Computed notes on a 72-residue minibinder against a cullin neddylation protein

The target was a defective in cullin neddylation protein from Mucorales, possibly one domain of it.

Target sequence: MYRYTFNYVKNKDQKCMDTETAVILWTMLLGDRFPVVHEFASFIQEKAPVKVINRDQWNSFLDFVSTDLSSYDESSACKL

Starting binder sequence: GPPPPGYFSPAEFERAIARLERIVAQLPDEEARAFFRRQIRRVRRLGPARVSRAFVQFLINLALAVREAEAQ

The predicted pose of the binder on its target:
């Protein structure tokens, strides 16, 4: 589902998705499961002037956030 | 074995991370530097076998965009 979403929302002329659209979809599709998603979304909205996301960036974002959770100590980083 | 297509060799990975670190050091915004340094720690922990070339290039592009915006 995530990878196919790019096909439905991309700008047909440039094969890219607007960054604002990407932030909304990252938060909606991945945000509840992968807390790092909110960190990226907030940063891009506040700091980075990147206007578009291409397909490789879209697909690699999922791979990064989903791979990371099982292989390192996220609980140590989140201690209260 | 050799890395799959779209992934770094260990040497390429270290060079790409070093490039990103140099760009991040140039950023005057402390919050931006902290964000990228957290991502670099995550990337190093995962290693070249688990982080694609496309993702590291994405981080580099974000850092360059922040630097350009701050340069006006």
């Amino acid at each position: 589902m995530y990878r196919y979403t790019f096909n439905y929302v991309k700008n047909k002329d440039q094969k890219c998705m607007d960054t604002e659209t990407a932030v909304i979809l990252w938060t909606m599709l991945l945000g509840d499961r992968f807390p790092v998603v909110h960190e990226f979304a907030s940063f891009i909205q506040e700091k980075a002037p990147v206007k578009v996301i291409n397909r490789d960036q879209w697909n690699s974002f999922l791979d990064f956030v989903s791979t990371d959770l099982s292989s390192y100590d996220e609980s140590s980083a989140c201690k209260l | 074995g050799p890395p799959p297509p779209g992934y770094f060799s260990p040497a390429e990975f270290e060079r790409a991370i070093a490039r990103l670190e140099r760009i991040v050091a140039q950023l005057p915004d402390e919050e931006a530097r902290a964000f990228f340094r957290r991502q670099i720690r995550r990337v190093r922990r995962l290693g070249p076998a688990r982080v694609s070339r496309a993702f590291v290039q994405f981080l580099i592009n974000l850092a360059l965009a922040v630097r350009e915006a701050e340069a006006q």

No binding was measured: complex structures were predicted by computer, and the effect of each change on affinity was inferred from how those modelled interfaces scored.

Round 1 made the swap A32R in the starting design, the first parent. Ala32 sat on the binder's second helix, its small side chain resting against the target's Phe43. The swap is expected to reduce affinity, so the parent stayed as it was. In the model, Arg32 still touched Phe43, reached the target's Lys47 and hydrogen-bonded to that residue's backbone, but the salt bridge between the binder's Asp29 and Lys47 was lost. A likely reason is that a second positive charge beside Lys47 was unwelcome.

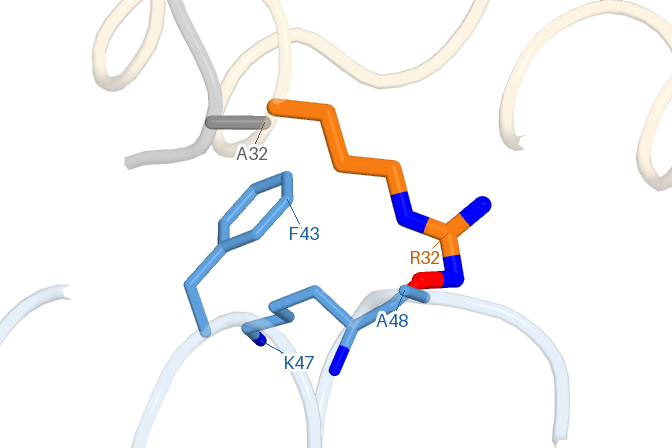
Close-up of A32R, with the old side chain in gray, the new one in orange and the target's Phe43, Lys47 and Ala48 in blue. Here and below, any dashes link polar atoms that lie close in one sampled model; the description keeps to bonds found in a majority of the models.

Round 2 made the swap F35N in the same parent. Phe35, also on the second helix, lay against three target residues: Glu39, Phe40 and Phe43. The swap is expected to reduce affinity greatly, and it was not kept. The prediction no longer placed the binder reliably, so no new contacts can be read. Asn35 is smaller and polar, and probably could not replace the greasy ring between the target's two phenylalanines.

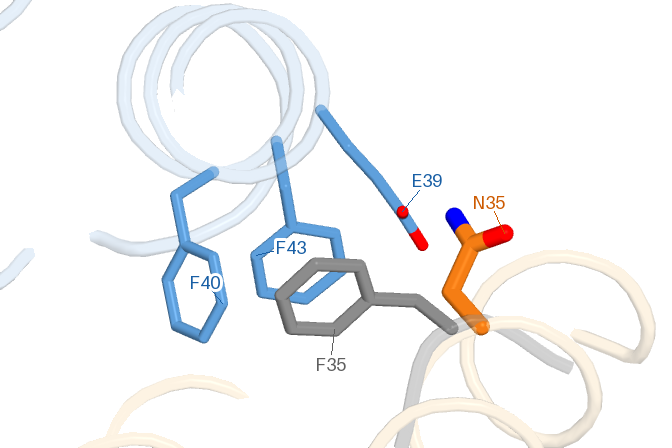
Close-up of F35N, the variant laid onto the earlier design's pose, with the target's Glu39, Phe40 and Phe43.

Round 3 returned to position 32 with A32M, again replacing the alanine that rested on the target's Phe43. A large reduction in affinity is expected, and the parent was unchanged. Here too the model gave no dependable placement. Met32 carries no charge, so charge cannot be the whole story at this site; the extra length of the side chain may simply have been too much for the space beside Phe43.

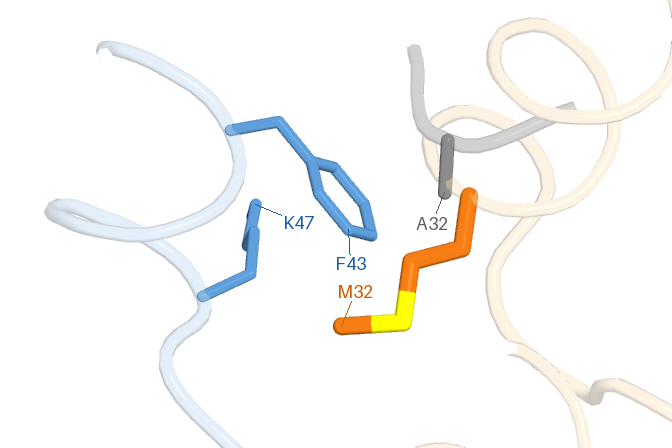
Close-up of A32M, with the target's Phe43 and Lys47.

Round 4 made the swap F58L. Phe58, on the binder's third helix, touched the target's Ile53 and Gln57. The swap is expected to leave affinity about the same, and the parent was retained. Leu58 kept Gln57 but gave up Ile53. Elsewhere, the binder's Ser52 gained a hydrogen bond to the target's Ser60, and the binder's Leu62 reached the target's Ile44. Those gains may have offset the smaller side chain.

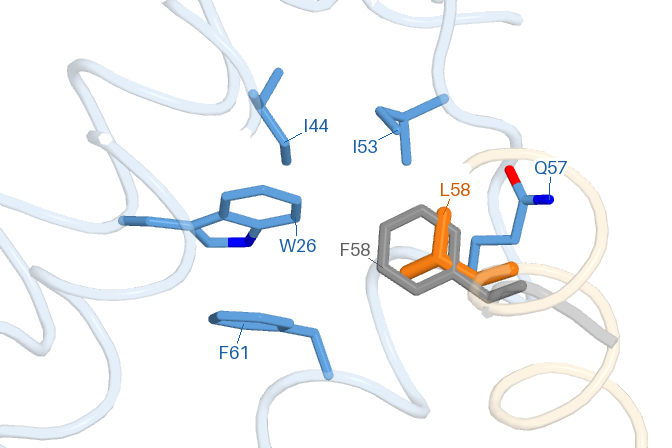
Close-up of F58L, with the target's Trp26, Ile44, Ile53, Gln57 and Phe61.

Round 5 made the swap L46I, near the end of the second helix. Leu46 lay against the target's Phe64 and Thr67. The swap is expected to enhance affinity, and the binder carrying Ile46 became the new parent. Ile46 held both earlier contacts and added one with the target's Asp68. The two side chains are equally greasy and equal in size, so the benefit probably came from shape, with isoleucine's branch closer to the helix.

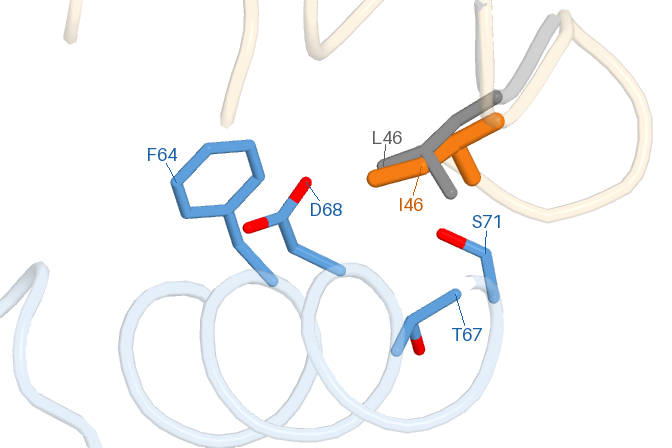
Close-up of L46I, with the target's Phe64, Thr67, Asp68 and Ser71.

Round 6 made the swap F35L in the new parent, at the position where Phe35 met the target's Glu39, Phe40 and Phe43. The expected effect is a large reduction in affinity, and the swap was dropped. Once more the binder had no reliable modelled position. Leu35 is greasy, unlike the asparagine of round 2, so greasiness alone seems not to have been enough; the site probably needed the breadth of an aromatic ring.

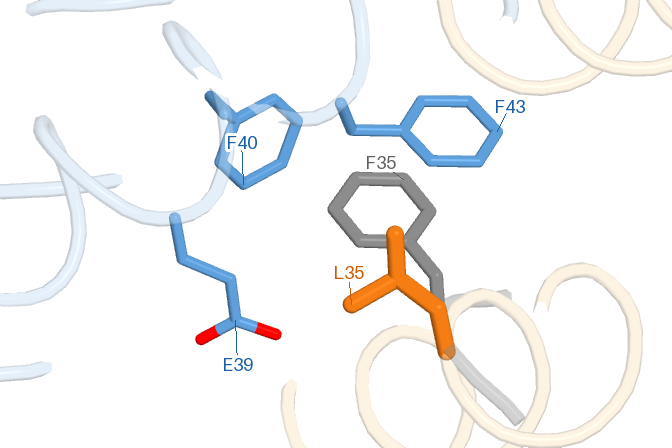
Close-up of F35L, the variant laid onto the earlier design's pose, with the target's Glu39, Phe40 and Phe43.

Round 7 made the swap L62H on the third helix, where Leu62 touched the target's Val50. It is expected to reduce affinity, and the parent carried on without it. His62 actually touched more, meeting both Ile44 and Val50 of the target, while the binder's Ser52 gained a hydrogen bond to Ser60 and its Phe58 reached Phe40. The binder's Ala69 lost its contact with Pro49. A polar ring was probably a poor match for such greasy neighbors, despite the added contacts.

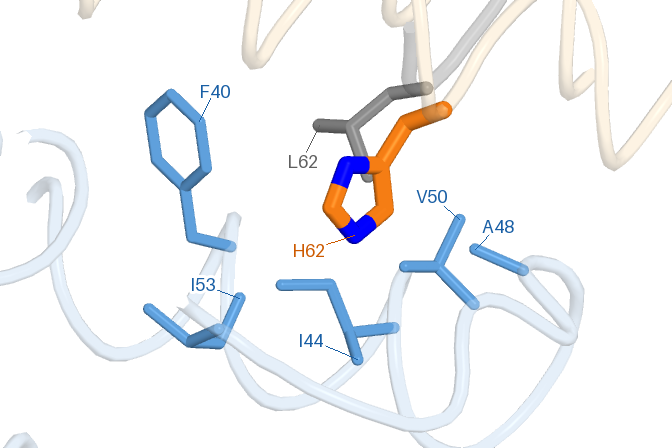
Close-up of L62H, with the target's Phe40, Ile44, Ala48, Val50 and Ile53.

Round 8 made the swap V43D. Val43, on the second helix, made only marginal contact with the target's Phe64. The swap is expected to reduce affinity, and it was set aside. Asp43 stayed just as marginal beside Phe64. The binder's Arg42 gained a salt bridge with the target's Asp68, yet this did not rescue the design. The likeliest cost was a negative charge placed next to a greasy aromatic ring.

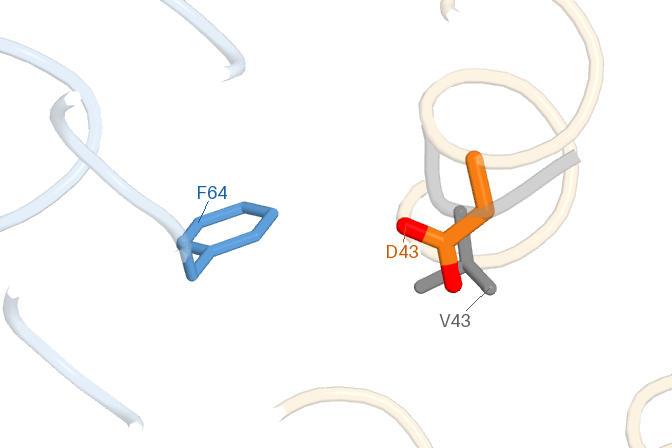
Close-up of V43D, with the target's Phe64.

Round 9 made the swap P28E. Pro28 lay in the loop before the second helix and had no steady contact with the target. The swap is expected to enhance affinity, and the binder with both Ile46 and Glu28 became the parent. Glu28 made no steady contact either, and two small contacts elsewhere disappeared: the binder's Val66 with Ala48, and its Ala69 with Pro49. The contacts therefore do not explain the gain.

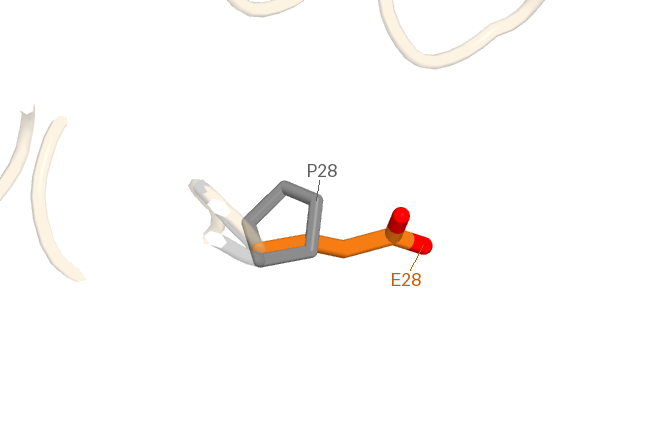
Close-up of P28E, where no target residue is close enough to be drawn.

Round 10 made the swap A34R on the second helix, where Ala34 had no steady contact with the target. Affinity is expected to be essentially unchanged, and the parent stayed. Arg34 found no steady partner on the target, which fits a position facing away from the interface.

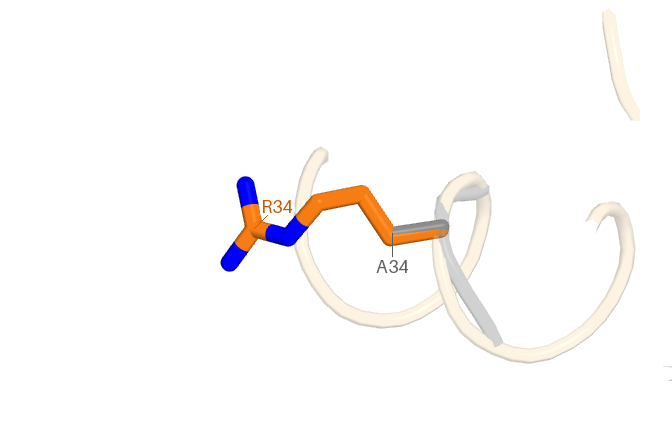
Close-up of A34R, where no target residue is close enough to be drawn.

Round 11 made the swap L62I. In this parent, Leu62 rested against the target's Pro49 and Val50. The swap is expected to enhance affinity, and the parent now carried Ile62 along with Ile46 and Glu28. Ile62 turned to the target's Phe40 and Ile44, and the binder's Phe58 also gained contact with Phe40. Unlike the histidine of round 7, isoleucine stayed fully greasy; its different branching probably suited this pocket better than leucine's.

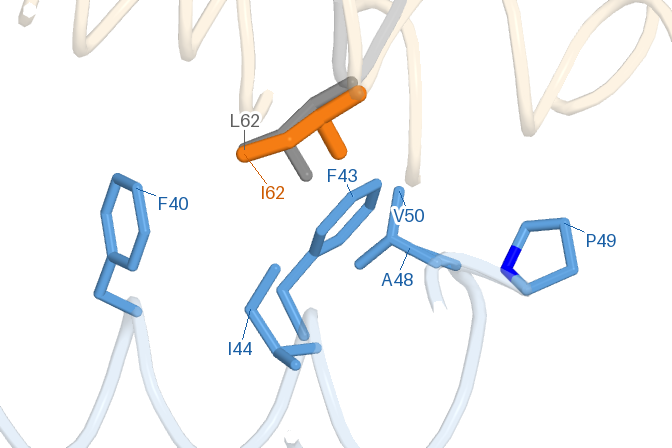
Close-up of L62I, with the target's Phe40, Phe43, Ile44, Ala48, Pro49 and Val50.

Round 12 made the swap R50F in the loop between the second and third helices. Arg50 lay against the target's Thr67. No real change in affinity is expected, and the parent kept its arginine. Phe50 had only a faint contact with Thr67, which suggests that this edge contact contributed little.

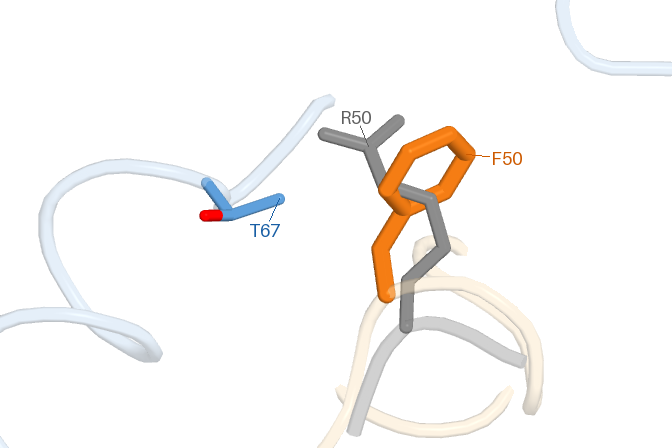
Close-up of R50F, with the target's Thr67.

Round 13 made the swap V66A. Val66, on the third helix, touched the target's Phe43 and Ala48. The swap is expected to reduce affinity, and the parent was not altered. Ala66 kept Phe43 but lost Ala48. Nearby, the binder's Ile62 gained Phe43 and its Ala65 gained Ala48, while Arg50 lost Thr67 and Phe58 lost Phe40. The smaller side chain probably left the greasy contact less well filled.

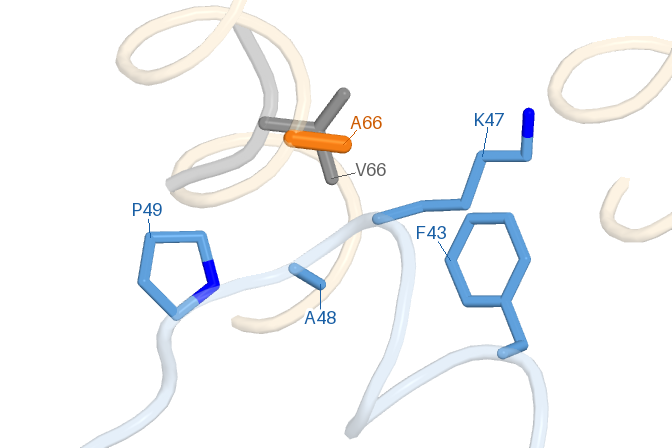
Close-up of V66A, with the target's Phe43, Lys47, Ala48 and Pro49.

Round 14 made the swap A65I, next door on the third helix, where Ala65 touched the target's Pro49. Affinity is expected to stay about level, and the swap was not carried forward. Ile65 kept Pro49 and added Val50, and the binder's Ala69 also met Pro49. The bulk was evidently tolerated, but the extra greasy contact brought no predicted benefit.

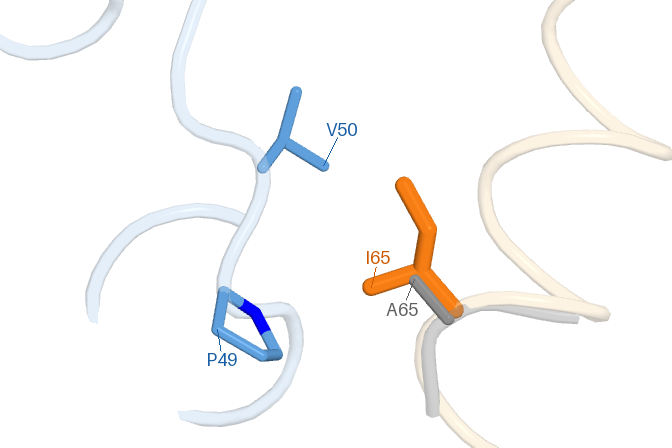
Close-up of A65I, with the target's Pro49 and Val50.

Round 15 made the swap D29Q in the loop before the second helix. Asp29 formed a salt bridge with the target's Lys47. The swap is expected to make little difference to affinity, and the parent held its place. Gln29 exchanged the salt bridge for a hydrogen bond to the same lysine, and the binder's Ala69 touched Pro49. A polar partner for Lys47 apparently served about as well as a charged one here.

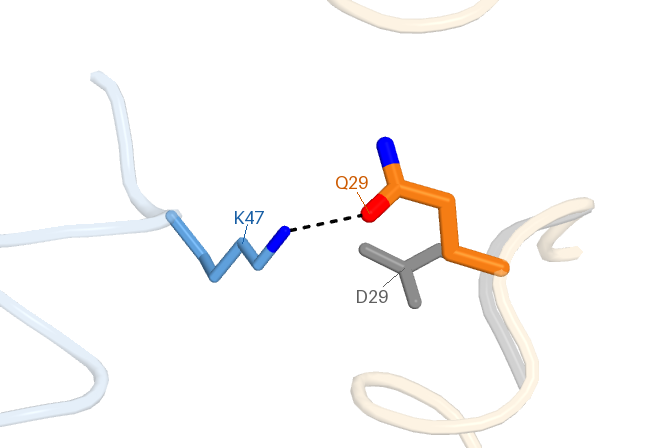
Close-up of D29Q, with the target's Lys47.

Round 16 made the swap R38Y. Arg38, on the second helix, lay against the target's Glu39 and formed a salt bridge with it. The swap is expected to reduce affinity, and the parent was left intact. Tyr38 made only slight contact with Glu39 and Ser76 of the target. The binder's Gln39 and Arg42 also lost their polar contacts with Glu39. The loss of positive charge facing this acidic residue is the probable reason.

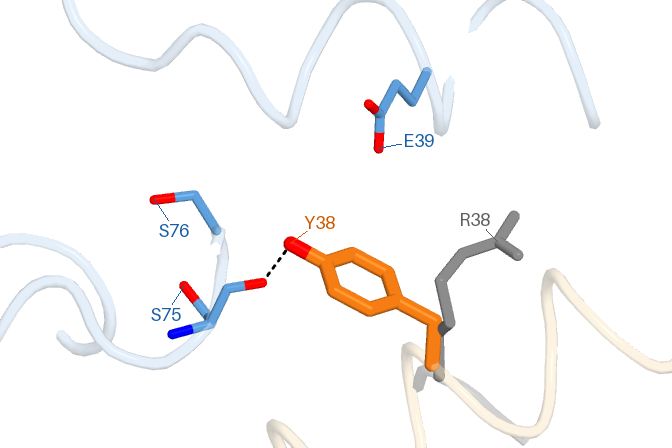
Close-up of R38Y, with the target's Glu39, Ser75 and Ser76.

The best design overall was therefore the parent left by round 11, carrying L46I, P28E and L62I. Its affinity is expected to be much higher than that of the starting binder.

Final binder sequence: GPPPPGYFSPAEFERAIARLERIVAQLEDEEARAFFRRQIRRVRRIGPARVSRAFVQFLINIALAVREAEAQ

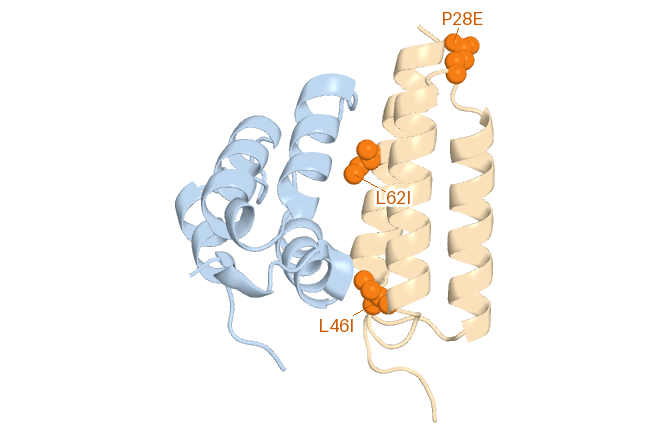
The whole final complex, with the target in pale blue, the binder in pale orange and the side chains that differ from the start as orange spheres.

Taken together, the predictions favored a binder that offers this target a greasy core edged with matching charges. The core was built around the target's Phe40 and Phe43. Position 35 needed an aromatic side chain there, since both asparagine and leucine were predicted to be severely damaging. Position 32, beside Phe43, favored small alanine over arginine or methionine. Position 62 favored isoleucine, then leucine, with polar histidine worse, and position 66 favored valine over alanine. Phe36, Phe55 and Leu59 also lined this core in the final model, but they were never varied, so their importance is only inferred.

Near the target's Phe64 and Thr67, isoleucine was favored over leucine at position 46, and an acidic residue at position 43 was best avoided. Around the rim, the target's Glu39 called for positive charge, supplied by Arg38 and Arg42, and losing Arg38 was costly. Lys47 accepted either an acidic or a neutral polar partner at position 29, while Glu31 offered it a second, untested salt bridge. Positions 34, 50, 58 and 65 tolerated the single swap tried at each. Glutamate at position 28 was favored over proline for reasons the contacts do not show, so it is a weaker guide than the lessons from the core.